Q: Let's start with the target. It is a DUF971 domain-containing protein from an Acidobacteriota bacterium, possibly just one domain of it, and "DUF" marks a domain of unknown function. Its sequence is: MTESYDRQAPETLALTGDNHVLQINWDDAHVSRHRLDALRAECPCAHCQGHSPEQSLNLTPAQFAGIQLTDMAVVGRYAYNLVFSDGHNTGIYTLKILYELPNSA
The starting binder is a nanobody of 116 residues, numbered here straight along the chain: EVQLVESGGGLVQAGGSLGLSCSASGLAFSIHTMGWYRQAPGKQREFVARITSGGSTDYADTVKGRFTISRDNAKNTVYLQMNSLKPEDTAVYYCSSGIGDRISYWGQGTLVTVSS

Computed backbone of the complex, before any changes:
């Protein structure tokens, strides 16, 4: 069940599941658990989302098996840039995206 | 923009103590491994200490028992307490940051001079 984002903030961040899961404990007690392969497949950047629905790349977590997070930097006040072990570094994941994305772990 | 800013360097007599700190900004600090490296004139940068996101620590043999690394995730700060300082500890001390085994960021360094 997906809850709506409304200014919740992360209280803690952790890499769990032998460093394959990003866990976020939010200040409203919501817990996000995102496999890194799923996050990579859901990357919001223009390239990964295609330029239109007809040009979708149809990325799946299976294409990114074993992917690791190599960096996670703050962007503005409400987002992170996630950098992955395949060198992909263009995804800006807003707090809204991270909060509302269904748990994959 | 990611920044690592070291402070606390200076001149200290042999046998003395000095505390370094490194303030981090622009990172998801709590999931990063933080470290200290040092470089003496004419030498290569060498590992001093590191502390993982989970709090596990590791030290170079040359500093074990004298140096203590710690972190405060609420302040986005990592510390290096240096005791029983020796002239051979003289170096520029650099803060480092990365996830897992990587180092993605370095500070500009702070000079520690230990006089005999």
């Amino acid at each position: 069940m997906t809850e709506s984002y409304d200014r919740q903030a992360p209280e803690t961040l952790a890499l769990t599941g032998d460093n394959h899961v990003l866990q976020i404990n939010w200040d409203d007690a919501h817990v996000s658990r995102h496999r890194l392969d799923a996050l990579r497949a859901e990357c919001p950047c223009a390239h990964c989302q295609g330029h239109s629905p007809e040009q979708s790349l149809n990325l799946t977590p299976a294409q990114f098996a074993g992917i690791q997070l190599t960096d996670m930097a703050v962007v503005g006040r409400y987002a992170y840039n996630l950098v992955f072990s395949d060198g992909h570094n263009t995804g800006i994941y807003t707090l809204k995206i991270l909060y509302e994305l269904p748990n994959s772990a | 923009e990611v920044q690592l800013v070291e402070s606390g360097g200076g001149l200290v007599q042999a046998g003395g103590s000095l505390g370094l700190s490194c303030s981090a900004s622009g990172l998801a600090f709590s999931i990063h491994t933080m470290g200290w490296y040092r470089q003496a004139p004419g030498k290569q940068r060498e590992f001093v200490a590191r502390i993982t996101s989970g709090g596990s620590t590791d030290y170079a043999d040359t500093v074990k028992g004298r140096f203590t690394i710690s972190r405060d995730n609420a302040k986005n700060t990592v510390y290096l307490q240096m005791n029983s300082l020796k002239p051979e500890d003289t170096a520029v001390y650099y803060c480092s940051s990365g996830i897992g085994d990587r180092i993605s960021y370095w500070g500009q360094g702070t000079l520690v001079t230990v006089s005999s």
Where does the one sit on the other?

A: The modelled site on the target is mostly two stretches of strand, E11 to L15 and T70 to V75, with Y80 nearby and L69 and G76 in loops. Much of it is greasy, while D71 brings a negative charge. The starting binder reaches it with CDR1 and CDR3. In CDR1, G26 and A28 pair backbone to backbone with target V74 and M72, S30 hydrogen-bonds to the backbone of L13, I31 lies against L13, A14 and M72, and H32 hydrogen-bonds to D71. In CDR3, I99 covers L69, T70 and D71, R102 rests on T70, and Y105 both hydrogen-bonds to D71 and lies against it. Structures and binding changes alike are a computer model's predictions; nothing here has been observed in an experiment.

Q: Take Y105->R in CDR3, made on the starting design. My colleague thinks this variant binds the target more poorly. Is that true?

A: No, it is predicted to bind more strongly, so R105 is carried forward. Y105's hydrogen bond and packing give way to a salt bridge between R105 and target D71. Opposite charges plausibly help, but the surroundings move too: binder I99 and S104 each gain a hydrogen bond to the backbone of T70, A28 gains contact with Y80, and S30 loses its bond to L13. The charge may not deserve all the credit.

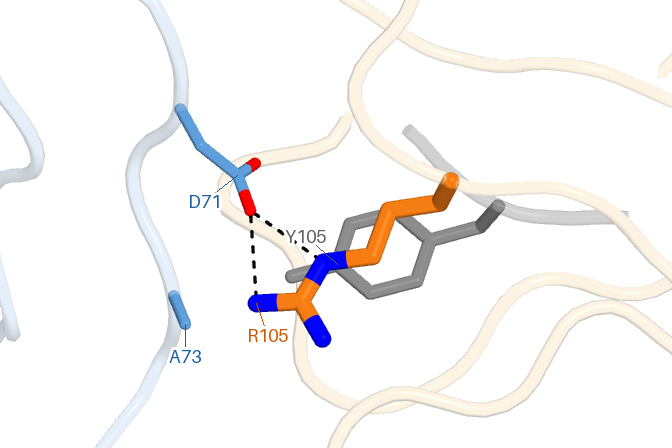
Close-up of Y105->R with target residues D71 and A73; the old side chain is gray, the new one orange and the target blue. These views use one predicted model apiece and draw its polar contacts as dashes; some don't hold up in repeat predictions, and the text doesn't count them.

Q: Next, two changes together on the current lead: H32->Y in CDR1 and I99->L in CDR3. How do they alter the way the binder recognises the target?

A: Recognition is predicted to worsen greatly, and the lead stays as it was. Y32 keeps H32's hydrogen bonds to target D71 and to the backbone of M72 but loses the packing on M72. L99 still covers L69, T70 and D71, without the backbone bond to T70. Binder S104 also loses its contacts with T70 and D71. These losses don't clearly explain so large a drop, and the pair can't be separated here.

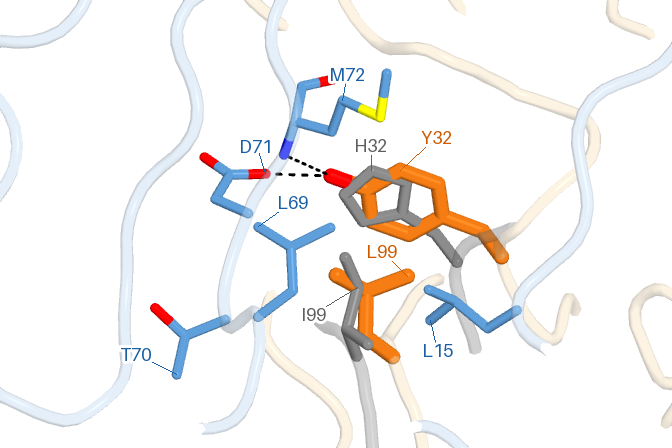
Close-up of H32->Y and I99->L with target residues L15, L69, T70, D71 and M72.

Q: Now L27->P in CDR1 with G100->S in CDR3. After these changes, does the binder bind the target more or less avidly?

A: Much less avidly, according to the model, so neither change is kept. In the current lead, L27 only grazes the target around D71 to V74, and G100 has no lasting contact. With both replaced, the model no longer settles on a reliable placement. Proline is rigid and its backbone has no NH to donate, so it may disturb CDR1, but the glycine change could also contribute.

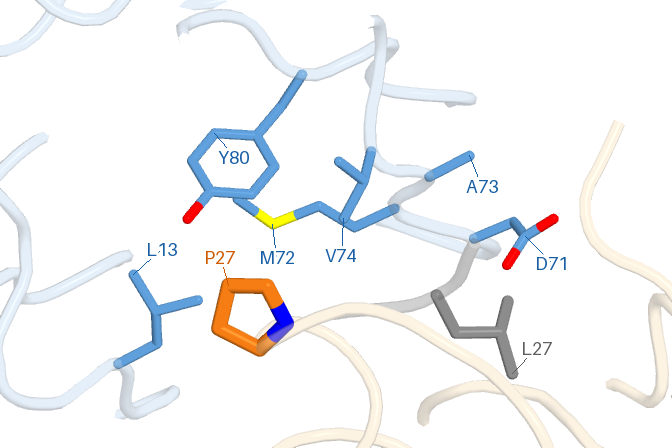
Close-up of L27->P, with the variant laid onto the earlier design's pose, and target residues L13, D71, M72, A73, V74 and Y80.

Q: What about H32->R together with I99->L? Does this variant show enhanced affinity over the current lead?

A: No, the predicted affinity is strongly diminished, and both changes are dropped. H32 had bonded to target D71 and the backbone of M72, while I99 covered L69, T70 and D71. The variant has no dependable modelled pose, so what replaces those contacts is unknown. Arginine's positive charge might be expected to suit D71, but that is evidently not enough in this pairing.

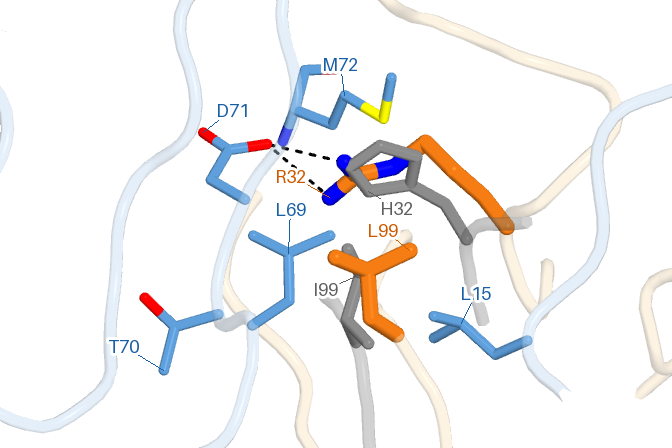
Close-up of H32->R and I99->L with target residues L15, L69, T70, D71 and M72.

Q: My colleague thinks that S30->D with H32->Y, both in CDR1, makes a poorer binder than the current lead. Do you agree?

A: No, this variant is predicted to bind more strongly, and both changes are carried forward. S30 had only slight contact with target L13; D30's side chain hydrogen-bonds to the L13 backbone and also rests against that residue. Y32 keeps the bonds to D71 and the M72 backbone, though not H32's packing on M72. Binder I31 gains L15, while I99 and S104 lose their bonds to T70. Aspartate's longer, charged side chain may hold L13 better than serine, though the two changes arrive together.

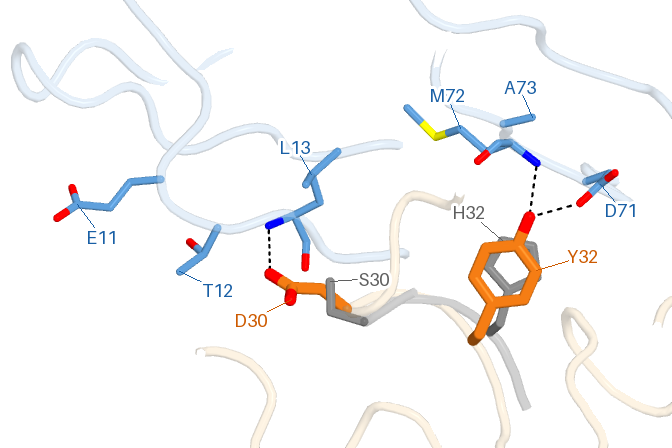
Close-up of S30->D and H32->Y with target residues E11, T12, L13, D71, M72 and A73.

Q: Staying in CDR1, how does pairing G26->I with I31->Y alter recognition of the target?

A: Recognition is predicted to worsen greatly, and the lead is unchanged. G26 had paired through its backbone with target V74, and I31 had covered L13, A14, L15 and M72. The model gives no trustworthy pose for the variant. Tyrosine is larger than isoleucine and carries a polar hydroxyl, so it may suit that greasy patch poorly, but the change at 26 can't be excluded as the cause.

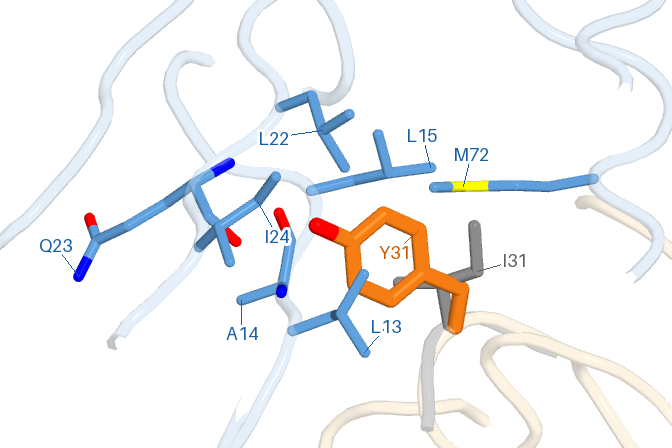
Close-up of I31->Y, with the variant laid onto the earlier design's pose, and target residues L13, A14, L15, L22, Q23, I24 and M72.

Q: Then I31->L in CDR1 with R102->Y in CDR3. More avid or less?

A: Less avid, by the model's estimate, so neither is kept. L31 still meets target L13, A14 and M72 but exchanges L15 for L22. Y102 keeps R102's packing on T70 and adds a hydrogen bond to Q68. That extra bond does not rescue the pair. Leucine branches at a different point from isoleucine, which may fit this patch less well.

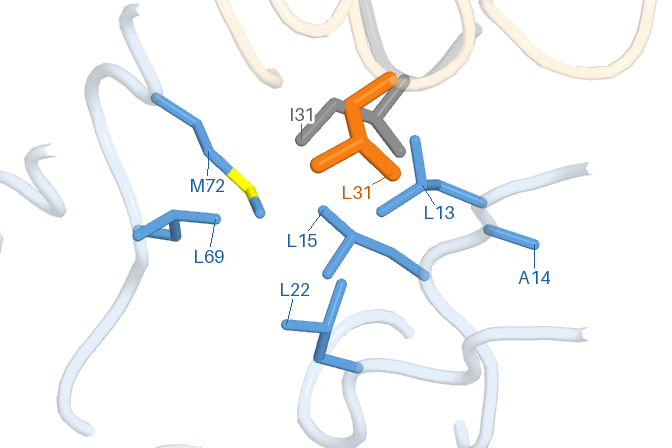
Close-up of I31->L with target residues L13, A14, L15, L22, L69 and M72.

Q: Does the variant with G26->R in CDR1 and S104->N in CDR3 show enhanced affinity over the current lead?

A: Yes, enhanced affinity is predicted, and both changes are carried forward. R26 preserves the backbone pairing with target V74 that G26 made. At 104, serine only skimmed D71, whereas asparagine's side chain hydrogen-bonds to the backbone of T70. Asparagine's longer polar side chain may make that bond easier to hold, but the contribution of each change remains unseparated.

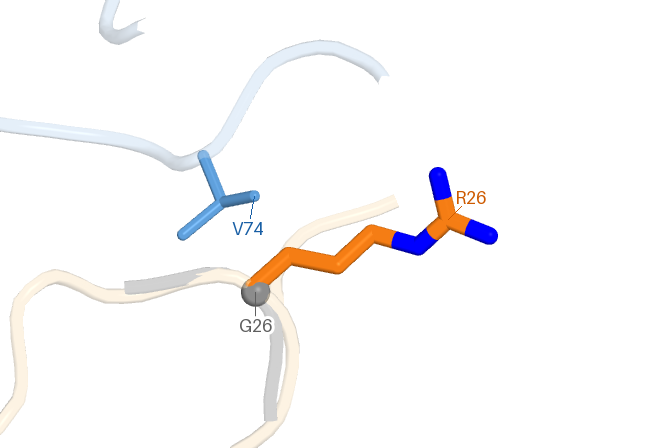
Close-up of G26->R with target residue V74.

Q: My colleague expects L27->S with Y32->F, again in CDR1, to bind more poorly. Is that right?

A: Yes, your colleague's view matches the prediction: binding is weaker, and the lead stands. F32 rests against target D71 but loses Y32's hydrogen bonds to D71 and the M72 backbone. S27, like L27, makes only passing contact, and binder I99 gains L15. Phenylalanine lacks tyrosine's hydroxyl, so those lost polar bonds may matter, although the change at 27 may share the blame.

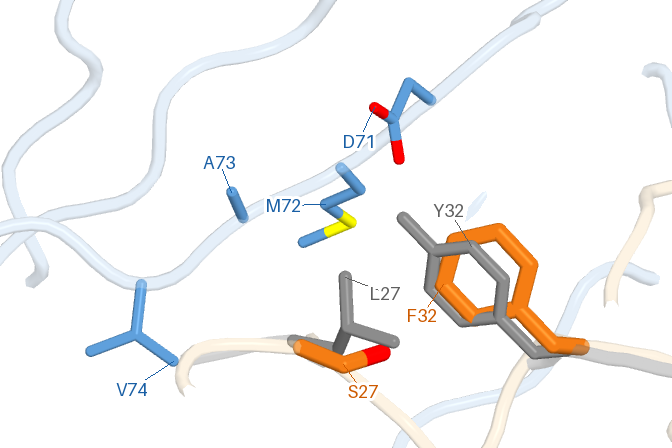
Close-up of L27->S and Y32->F with target residues D71, M72, A73 and V74.

Q: Suppose R26->G and D30->S are made together on the current lead, restoring the starting residues at both positions. How does recognition change?

A: It is predicted to become far worse, so R26 and D30 stay. G26 retains the backbone pairing with target V74, and S30 retains a side-chain hydrogen bond to the L13 backbone. What visibly goes is D30's packing on L13. Losing the larger side chain there may contribute, but the contacts don't account for the size of the fall, and neither reversal can be judged alone.

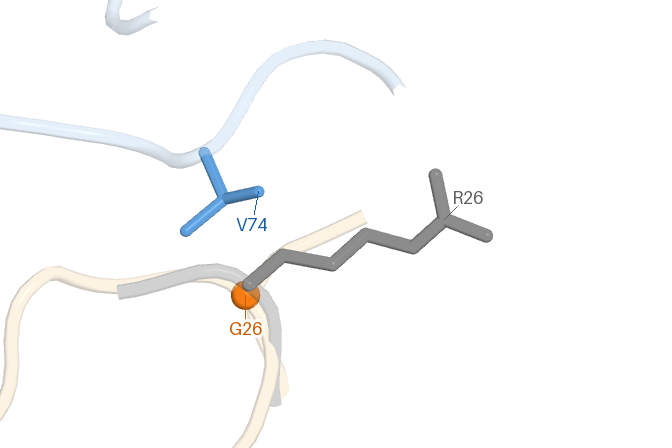
Close-up of R26->G with target residue V74.

Q: And A28->R with D30->R, two arginines in CDR1: does the binder become more or less avid?

A: Far less avid, the model suggests, and both are rejected. A28 had paired through its backbone with target M72 while lying against M72 and Y80, and D30 had held L13. No convincing pose emerges for the variant. Long, charged side chains may crowd a place that held a small alanine and an aspartate, but the changes are not tested separately.

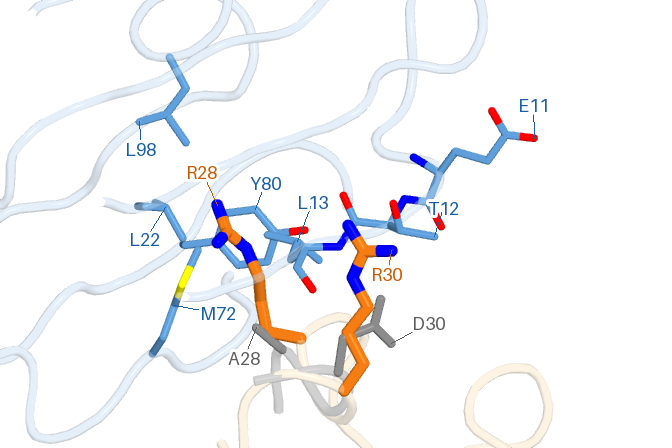
Close-up of A28->R and D30->R with target residues E11, T12, L13, L22, M72, Y80 and L98.

Q: Here is a single change in CDR3, I99->L. Does it give enhanced affinity over the current lead?

A: No, predicted affinity is greatly diminished, so I99 remains. The listed contacts don't explain it: leucine covers target L69, T70 and D71 just as isoleucine does. The two are equally greasy but branch differently, so the position may be sensitive to side-chain shape. With no other edit present, this drop belongs to the leucine.

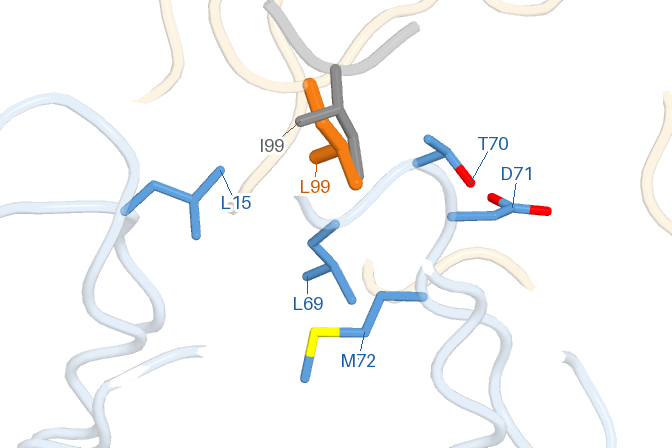
Close-up of I99->L with target residues L15, L69, T70, D71 and M72.

Q: Now I31->L by itself in CDR1. My colleague says it binds more poorly than the current lead. True?

A: Yes, the model agrees, and I31 is kept. As before, leucine meets target L13, A14 and M72 but takes L22 in place of L15. Because nothing else changes, the predicted loss can be assigned to this swap. The different branching probably redirects the packing, at some cost.

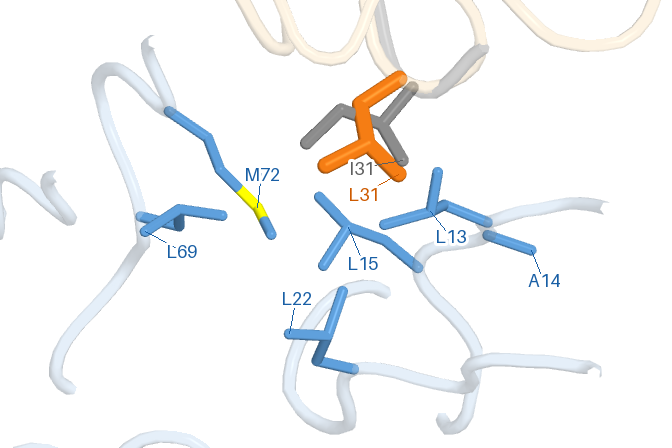
Close-up of I31->L with target residues L13, A14, L15, L22, L69 and M72.

Q: How does the pairing of Y32->R in CDR1 and R102->T in CDR3 alter recognition?

A: Recognition is predicted to worsen, and neither change is adopted. R32 forms a salt bridge with target D71 but gives up Y32's bond to the M72 backbone. T102 loses both R102's hydrogen bond to Q68 and its packing on T70, and binder A28 loses Y80. Since R105 already offers D71 a positive charge, a second may add little. The two changes can't be weighed separately.

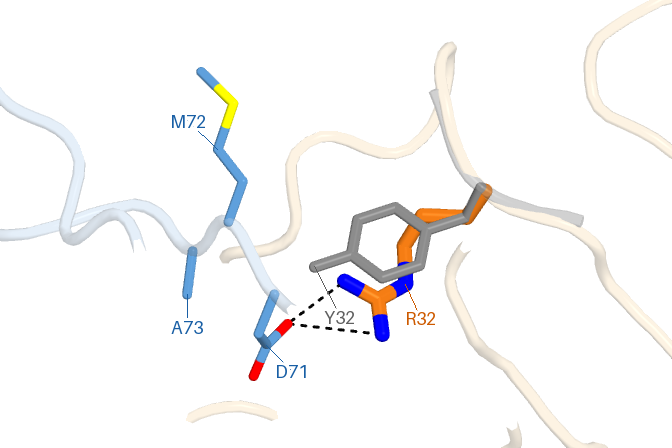
Close-up of Y32->R with target residues D71, M72 and A73.

Q: Consider R105->Y in CDR3, which puts the starting tyrosine back into the current lead. Is the binder more or less avid for the target?

A: More avid, it is predicted, so Y105 is carried forward. The salt bridge to target D71 is replaced by a hydrogen bond plus packing against the same residue. Tyrosine can offer both a hydroxyl and an aromatic face, which may now serve better than charge. The opposite swap was also predicted to help in the starting design, so the preference seems to depend on the rest of the binder.

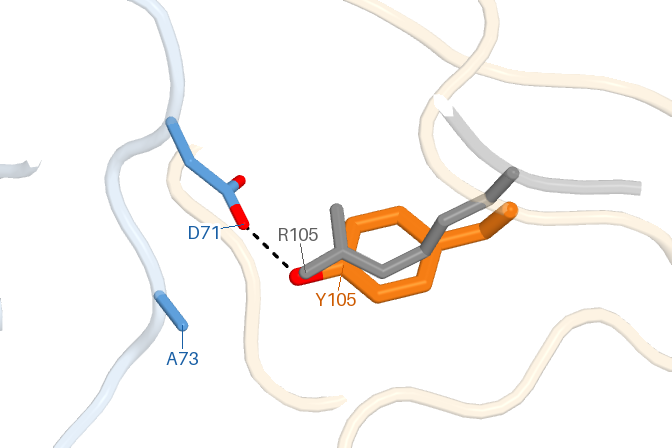
Close-up of R105->Y with target residues D71 and A73.

Q: What of I103->P, also in CDR3? Does it show enhanced affinity?

A: No, diminished affinity is predicted, and I103 stays. Neither residue has a lasting contact with the target, but neighbouring R102 loses its packing on T70. Proline's rigidity may disturb the loop and so act indirectly.

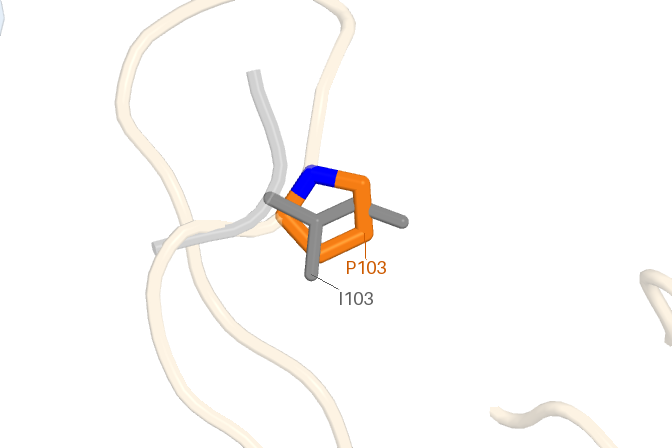
Close-up of I103->P, where no target residue is close enough to be drawn.

Q: My colleague believes that R26->G in CDR1 with N104->A in CDR3 binds more poorly than the current lead. Your opinion?

A: I agree with your colleague: the model predicts much weaker binding, and the lead is retained. In that lead, R26 pairs with target V74, rests against it, and reaches the backbone of G76 with a side-chain hydrogen bond. G26 keeps only the backbone pairing. A104 loses N104's bond to the T70 backbone, the pose shifts, and binder I31 loses L15. Removing two polar side chains may loosen both loops, but their shares can't be divided.

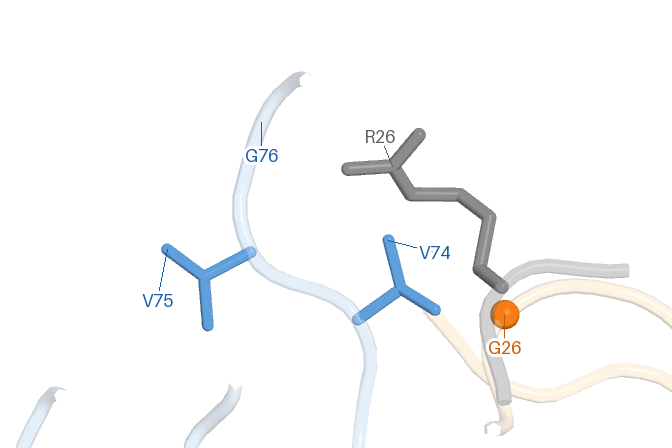
Close-up of R26->G with target residues V74, V75 and G76.

Q: So which design is the overall best, and how does it differ from the start?

A: It is the lead that carries R26, D30, Y32 and N104, with the original Y105 back in place. It is predicted to bind far better than the starting design, and its modelled interface is confident. Its sequence is: EVQLVESGGGLVQAGGSLGLSCSASRLAFDIYTMGWYRQAPGKQREFVARITSGGSTDYADTVKGRFTISRDNAKNTVYLQMNSLKPEDTAVYYCSSGIGDRINYWGQGTLVTVSS

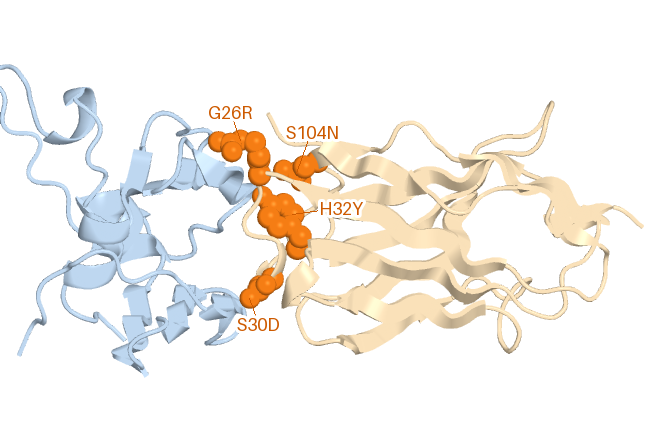
The whole final complex, with the target pale blue, the binder pale orange, and the side chains that differ from the start shown as orange spheres.

Q: What, then, does this target want from a binder?

A: The predictions favor two loops that grip the strands together. The clearest lessons come from single changes. Keep isoleucine at 99, over target L69, T70 and D71, and at 31, over L13, A14, L15 and M72; leucine is predicted to be worse at both, and much worse at 99. At 105, facing D71, tyrosine is favored in the final setting, though arginine was favored in the original one.

Other preferences are less certain because edits came together. The favored choices are aspartate at 30 for L13, tyrosine at 32 for D71 and the M72 backbone, asparagine at 104 for the T70 backbone, and arginine at 26 beside V74 and G76. A28, small and close to M72 and Y80, looks best left alone, as does R102 on T70.

Avoid assuming that extra positive charge near D71 will always help: arginine at 32 fared poorly in both pairings. Be wary of proline in these loops too. At 103 it is predicted to hurt on its own, even without touching the target; at 27 the warning is weaker, because another change came with it.